# Side-chain preferences of a nanobody against a HEPN domain surface

A largely helical protein surface that mixes charged, polar and hydrocarbon side chains poses a problem of placement: a binder must cover the nonpolar patches without stripping water from polar groups that it cannot pair. The site examined here, on a HEPN domain-containing protein from Methanobacteriaceae, was such a surface, and the binder was a 115-residue nanobody (VHH). All structures were modeled, and their binding effects were predicted rather than measured.

Target sequence: MDEVTALFNKAKNKLKNSKVLYEHGGYGDSVTLSYYAMFLSAKTLLIKRKCKFGKTHQNLIKEFSRVYVHEDTFDYNIYKYLASTQYLREEVDYNPIDRIDERIAKQKINQAEKFIKESEKFI

Starting nanobody: QVQLQESGGGLVQAGGSLRLSCAVSGITVSTAYMYWYRQAPGKQRELVAIITTSGLTSYADSAKGRFTISRDNTKNTVYLQMDNLKPEDTAVYYCNADKGYDDYWGQGTQVTVSS

Folding the sequences together gives this model.
Amino acid sequence: MDEVTALFNKAKNKLKNSKVLYEHGGYGDSVTLSYYAMFLSAKTLLIKRKCKFGKTHQNLIKEFSRVYVHEDTFDYNIYKYLASTQYLREEVDYNPIDRIDERIAKQKINQAEKFIKESEKFI
Amino acid sequence: QVQLQESGGGLVQAGGSLRLSCAVSGITVSTAYMYWYRQAPGKQRELVAIITTSGLTSYADSAKGRFTISRDNTKNTVYLQMDNLKPEDTAVYYCNADKGYDDYWGQGTQVTVSS
Repeated sequence: MDEVTALFNKAKNKLKNSKVLYEHGGYGDSVTLSYYAMFLSAKTLLIKRKCKFGKTHQNLIKEFSRVYVHEDTFDYNIYKYLASTQYLREEVDYNPIDRIDERIAKQKINQAEKFIKESEKFI
Repeated sequence: QVQLQESGGGLVQAGGSLRLSCAVSGITVSTAYMYWYRQAPGKQRELVAIITTSGLTSYADSAKGRFTISRDNTKNTVYLQMDNLKPEDTAVYYCNADKGYDDYWGQGTQVTVSS
């Protein structure tokens, strides 16, 4: 199994784990894992094209947008799920008592599903 | 470097209990999502339990009500308490540390449940 396939399978497993946490009321952690599902999918696509990207999450997401959204056909609205979830994840990490409710966690699972499906077009 | 060492496996009669340990070095367990997975012969590796960085726990359906994951931050160790064991719990159990896009695996510990 090559590196791209292995890393993309890791992204899908993050989504599975996000759903497990959601089922048990771990809504903040579910959003965090949904984020990592989308982030790893984007990283996989950059690695597939041998793109170089900065070490921060923000720099990786910026390079992904340039390569796959601006210069290719990755859906812009689906790309925005990753960007918006990164900000939300940071909010949860800095303020652990802030509440992500069931509705938001479910929304991010659905967004991560769409992000993975869109990413599959480029695998 | 990061190392995960599982222990506590063995042979136990159905209905019995075991406690697995995962001793971790090179990272702090409270900074990672910690998982227990298991793999029976001829089957795919499957999730058993999760403990998050905040301490929230979650379990696969097959483990609910019987297994308990816990973490001791002073010993940098994660545990899986397995009660009311059944023959279908027979598997190699693996500890996994997940730090976002980096993850680490132990070598596994065998659990065998006899009828």

Numbering runs sequentially along each chain, without an antibody scheme. Every mutation was made in the nanobody and compared with the baseline, the best design up to that round.

## 1. Y to Q at position 33

Mutating Y to Q at position 33, in CDR1, was likely beneficial for binding relative to the starting design. The tyrosine had hydrogen-bonded to target D29 and rested against D29 and L33. Glutamine kept the D29 interactions and exchanged L33 for L21, while binder T53 gained a hydrogen bond to D29. Better pairing of this carboxylate may explain the gain. Q33 entered the baseline.

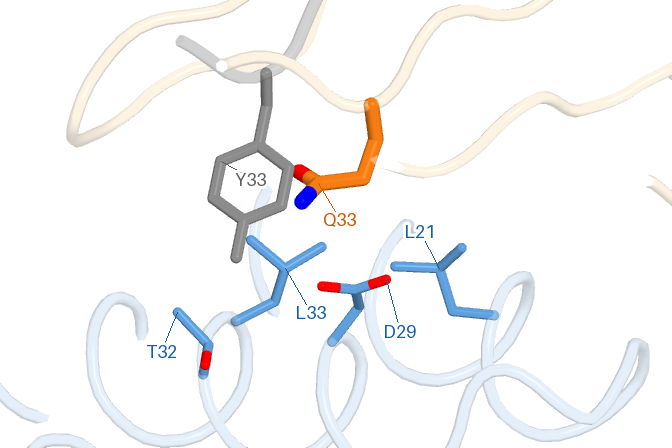
Y to Q at position 33 near target L21, D29 and L33, with the old side chain gray, the new one orange and target residues blue. The close-ups each come from a single predicted structure, whose polar contacts are dashed; only those that persist from model to model count as bonds in the text.

## 2. G to S at position 100 and Y to A at position 101

On this prediction, mutating G to S at position 100 and Y to A at position 101, both in CDR3, would make binding about the same. Serine retained the backbone hydrogen bond to target K14 and added contact with Y36. Alanine still touched target Y36 and L40 but lost the tyrosine's contact with F39 and hydrogen bond to H57. The effects may have offset each other, and neither mutation was kept.

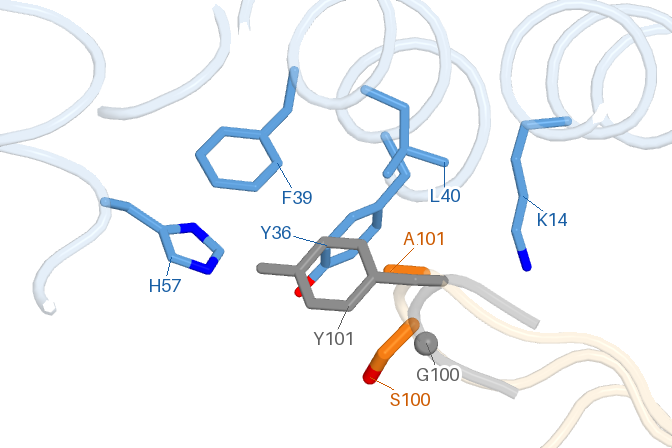
G to S at position 100 and Y to A at position 101, with target K14, Y36, F39, L40 and H57.

## 3. Y to K at position 101

With Y changed to K at position 101, engagement with the target was expected to be impaired. Lysine reached target Y36 and L40, but gave up F39 and H57 and brought its positive charge close to K43. Repulsion beside a hydrophobic patch was a plausible cause, and the tyrosine stayed.

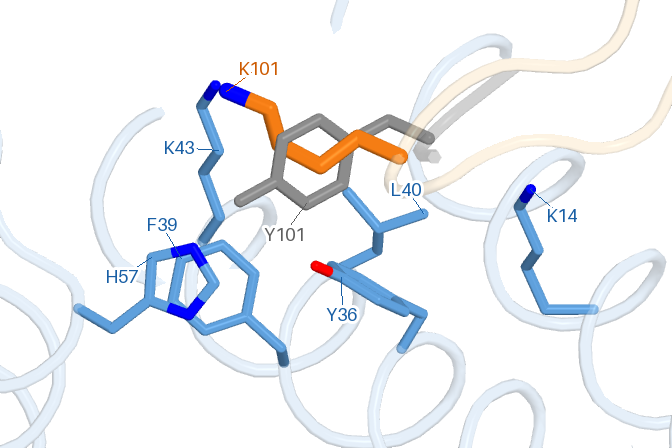
Y to K at position 101, with target Y36, F39, L40, K43 and H57.

## 4. L to E at position 56 and Y to W at position 101

The modeling suggested that L to E at position 56, in CDR2, together with Y to W at position 101, greatly loosened binding. The leucine had grazed target H24, G25 and G26, and the tyrosine had covered Y36, F39 and L40. The double mutant could not be placed reliably on the target, so no contacts were available to separate the effect of added charge from that of added bulk. Both mutations were discarded.

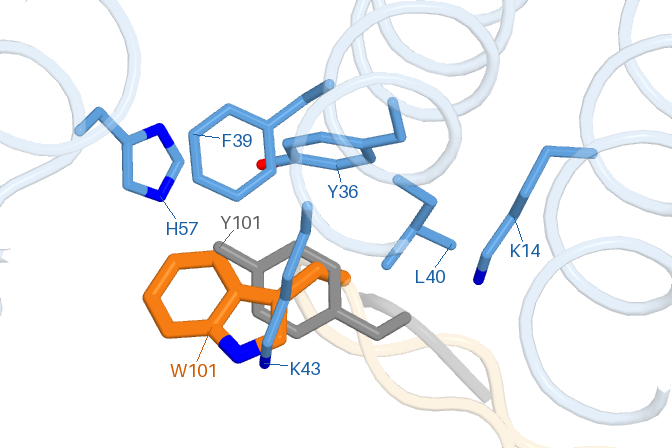
Y to W at position 101, with target Y36, F39, L40, K43 and H57.

## 5. S to T at position 58

With S mutated to T at position 58, in CDR2, the binder was predicted to underperform the baseline. Serine had touched and hydrogen-bonded to target H24, whereas threonine met L21 instead. Binder L47 and I50 also lost H24, and Q33 lost L21. New contacts, including hydrogen bonds from binder Y37 to target N13 and N17, apparently did not compensate. The branched side chain may have fitted poorly beside H24, and it was not kept.

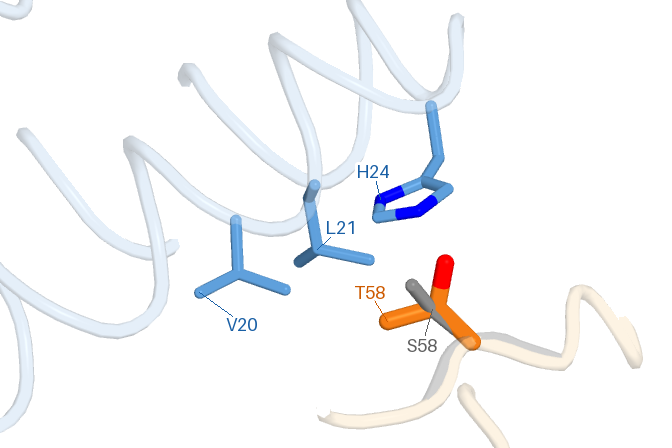
S to T at position 58 near target V20, L21 and H24, with the old binder laid onto the new pose.

## 6. Y to M at position 101

Calculations indicated that Y to M at position 101 favored complex formation. Methionine maintained contact with target Y36, F39 and L40, although the hydrogen bond to H57 disappeared. That bond thus seemed dispensable, and a flexible, uncharged chain may have conformed to the patch better than a rigid ring. M101 was carried forward.

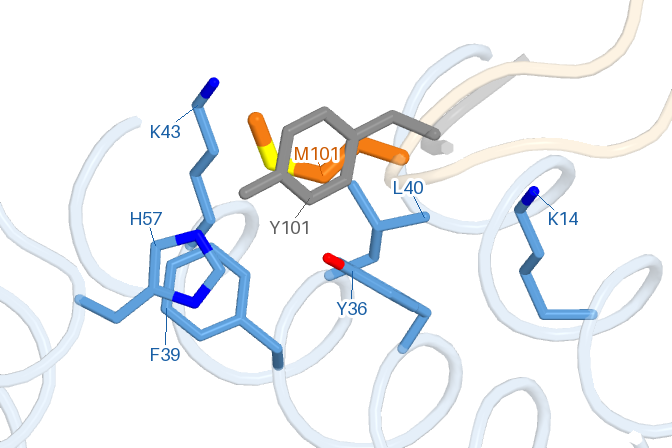
Y to M at position 101, with target Y36, F39, L40 and H57.

## 7. T to H at position 52

Mutating T to H at position 52, in CDR2, was likely detrimental to binding. Threonine had only brushed target L21 and D29, while histidine lay against G26. Binder Y35 gained contact with L21, and the hydrogen bond from binder S58 moved from the side chain of target H24 to its backbone. The larger ring may have disturbed its neighbors, though the contacts gave no clear cause. T52 remained.

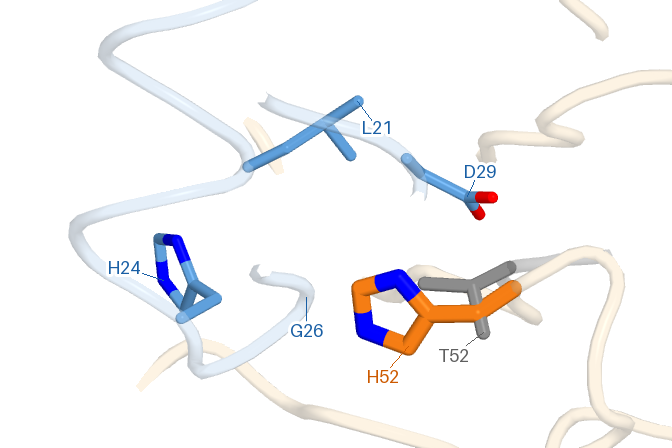
T to H at position 52, with target L21, H24, G26 and D29.

## 8. D to E at position 98

On this prediction, D to E at position 98, in CDR3, would make binding weaker. Both acids formed a salt bridge with target K14, hydrogen-bonded to N17 and touched L33, and glutamate added further contact with N17. The contacts therefore did not explain the loss, although ordering a longer chain may have carried a cost. Aspartate was retained.

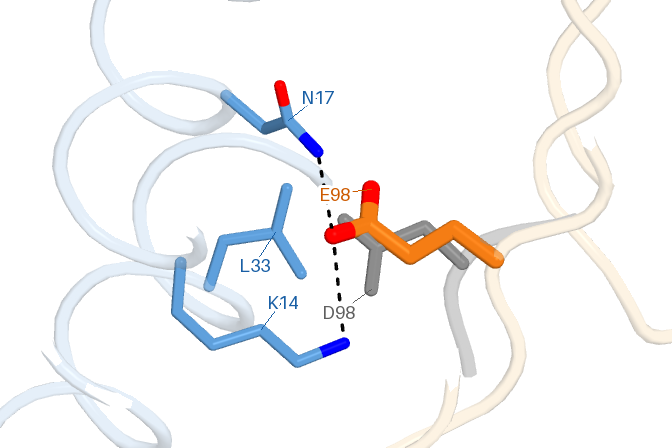
D to E at position 98, with target K14, N17 and L33.

## 9. S to R at position 54 and S to A at position 58

Introducing S to R at position 54 and S to A at position 58, both in CDR2, was expected to enhance engagement. S54 had lacked a steady partner, whereas arginine formed a salt bridge with target D29, hydrogen-bonded to the V92 backbone and touched I97. Alanine gave up the hydrogen bond to target H24 but nestled against H24 and L21.

The pose shifted: binder Y35 met target N17, Y37 hydrogen-bonded to N13 and N17, and Q33 lost its hold on L21 and D29. Charge pairing and a compact fit were both plausible contributors, but neither was isolated. Both mutations joined the baseline.

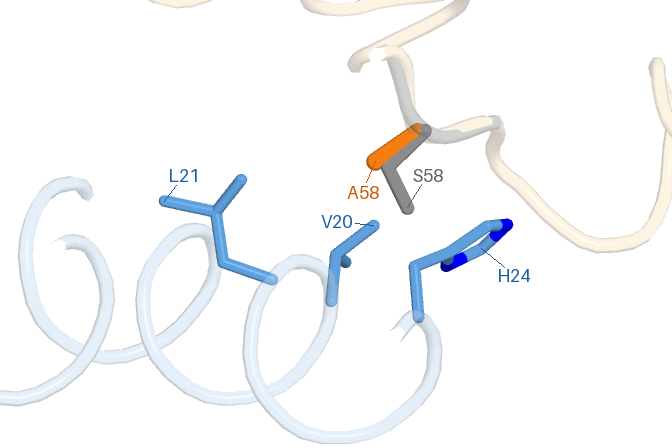
S to A at position 58 near target V20, L21 and H24, with the old binder laid onto the new pose.

## 10. I to L at position 50

The modeled complex suggested that I to L at position 50, in CDR2, loosened binding sharply. Isoleucine had spanned target V20 and L21, but leucine reached only L21. Binder Y37 also lost its hydrogen bond to N13, and L56 its contact with G26. Since these isomers differ only in branching, shape probably mattered more than hydrophobicity. I50 stayed.

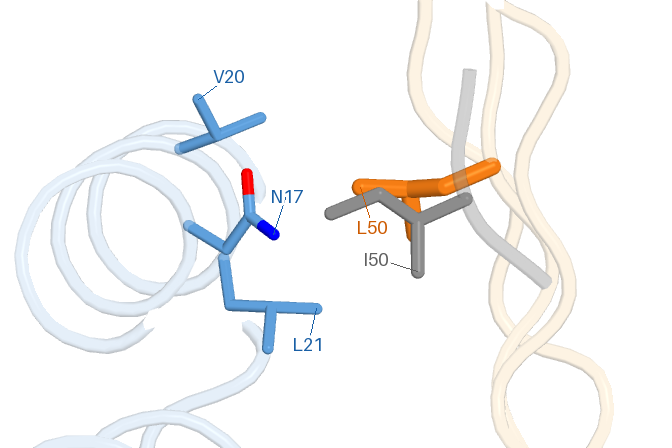
I to L at position 50, with target N17, V20 and L21.

## 11. K to R at position 99

With K mutated to R at position 99, in CDR3, the binder was predicted to perform much like the baseline. Neither side chain made lasting contact with the target, consistent with an exchange of like charges outside the interface. The baseline was unchanged.

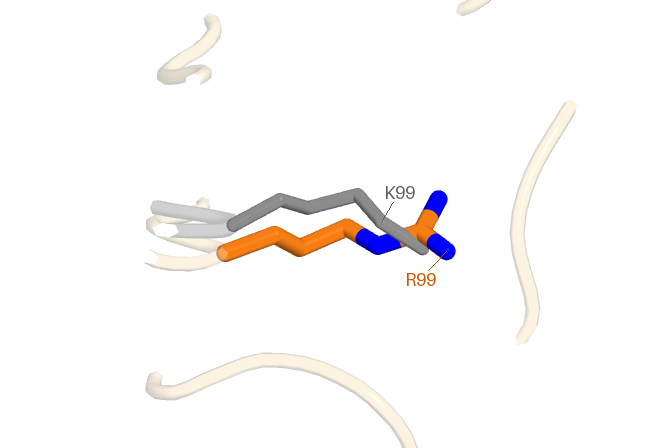
K to R at position 99, with no target residue close enough to be drawn.

## 12. G to T at position 100

Calculations indicated that G to T at position 100 disfavored complex formation. Glycine's backbone had hydrogen-bonded to target K14, whereas threonine found no stable partner. Binder D103 gained contact with K10, but Y37 lost N13, I50 lost V20 and R54 lost I97. These scattered losses suggested that the branched residue unsettled the wider interface. It was not adopted.

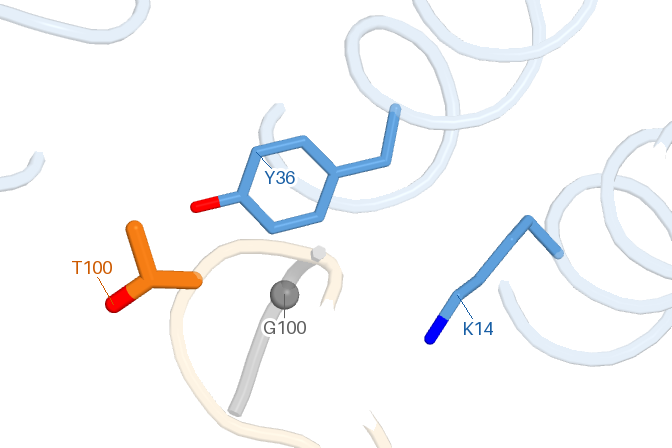
G to T at position 100, with target K14 and Y36.

## 13. L to D at position 56

Mutating L to D at position 56 was likely to be highly detrimental to binding. Leucine had rested on target G26, while aspartate placed a negative charge near D29, and binder Y37 lost its hydrogen bond to N13. Repulsion was the probable cause, and may also have affected glutamate here in round 4. The mutation was dropped.

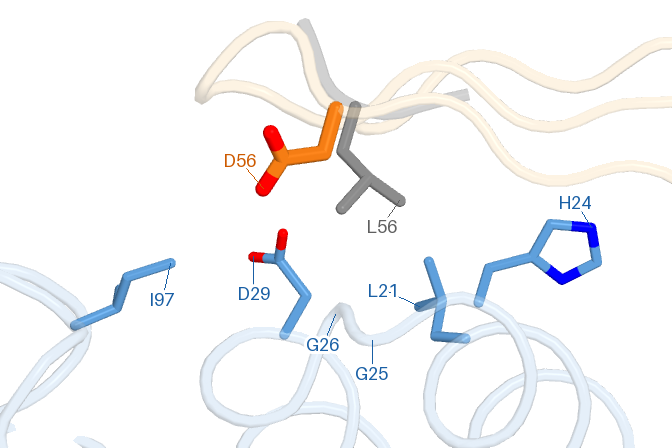
L to D at position 56, with target H24, G25, G26 and D29.

## 14. L to H at position 56 and G to D at position 100

On this prediction, L to H at position 56 with G to D at position 100 would make binding stronger. Where leucine had simply touched target G26, histidine lay along G25 and G26 and hydrogen-bonded to the backbone of H24 and G26. Glycine-rich loops leave their backbone accessible to such polar partners.

Aspartate lost the backbone hydrogen bond to target K14 and only skimmed Y36 and H57. Nearby, however, binder D103 gained a salt bridge with K14, and the M101 backbone a hydrogen bond to K10. This round could not divide the credit, and both mutations were kept.

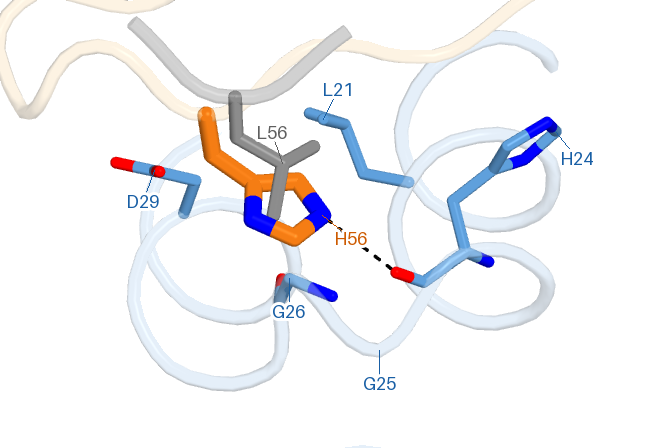
L to H at position 56, with target H24, G25, G26 and D29.

## 15. D to G at position 100

Reverting D to G at position 100 was expected to impair engagement. Glycine restored the backbone hydrogen bond to target K14, and binder R54 gained contacts with V92, but the salt bridge from binder D103 to K14 vanished. With H56 held constant, this isolated a contribution from D100. Given its faint contacts, the aspartate probably acted indirectly, through loop conformation or attraction to nearby lysines. It remained in the baseline.

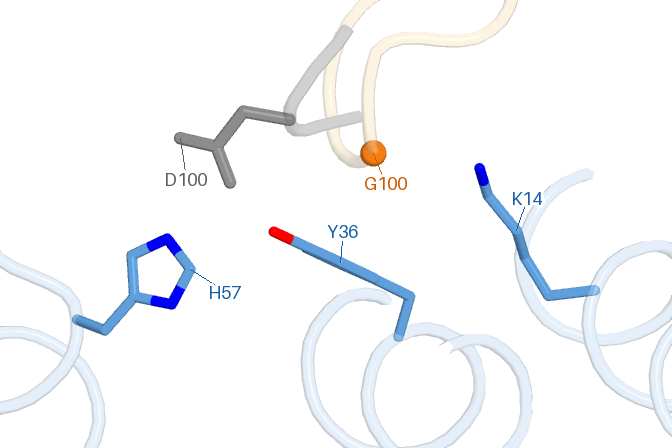
D to G at position 100, with target K14, Y36 and H57.

## 16. Q to F at position 33

The modeled complex suggested that Q to F at position 33 tightened binding. In this baseline, glutamine made only glancing contact with target D29, T32, L33 and Y36. Phenylalanine settled against L21, D29, T32 and L33, and binder D98 gained contact with Y36. Although replacing an aromatic residue had helped in round 1, the pose had since shifted and R54 had paired with D29, perhaps leaving a space better filled by a nonpolar ring. F33 was kept.

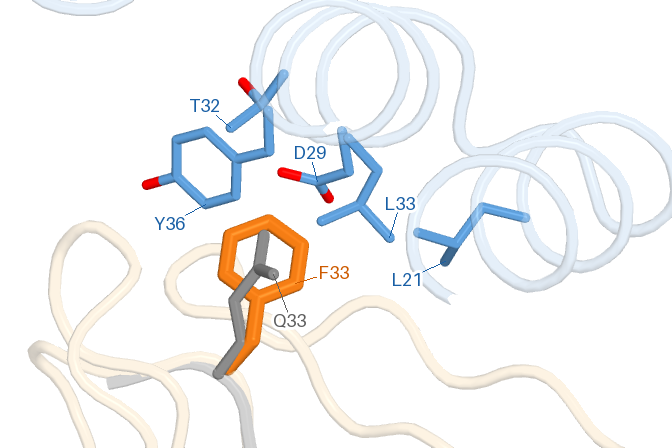
Q to F at position 33, with target L21, D29, T32, L33 and Y36.

## The resulting design and the requirements of the site

The design from round 16 was the best overall. It carried F33, R54, H56, A58, D100 and M101, had a confidently modeled interface, and was predicted to bind far better than the starting nanobody.

Final nanobody: QVQLQESGGGLVQAGGSLRLSCAVSGITVSTAFMYWYRQAPGKQRELVAIITTRGHTAYADSAKGRFTISRDNTKNTVYLQMDNLKPEDTAVYYCNADKDMDDYWGQGTQVTVSS

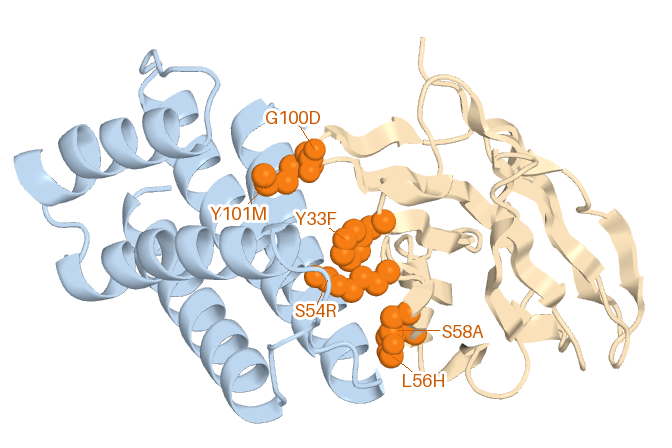
The final complex, with the target pale blue, the binder pale orange and side chains that differ from the start as orange spheres.

The predictions favored closely fitted nonpolar side chains on the target's hydrophobic patches. Binder I50, framework L47 and the small A58 covered the area around target V20 and L21, the F33 ring lay between L21 and L33, and the flexible M101 spanned Y36, F39 and L40.

Around these, the models favored complementary polar groups. Binder R54 and T52 paired with target D29, H56 with the backbone of H24 and G26, and framework Y37 with N13 and N17. In CDR3, D98 and D103 engaged target K14, D103 also reached K10, and D100 appeared to lend indirect support.

The predictions argued against an acid at binder position 56, near target D29, and against lysine at 101, near target K43. They also disfavored histidine at 52 and threonine at 58 or 100. Even conservative exchanges, leucine at 50 and glutamate at 98, were predicted to weaken binding, so the site appeared to call for the appropriate length and branching as well as the appropriate chemistry.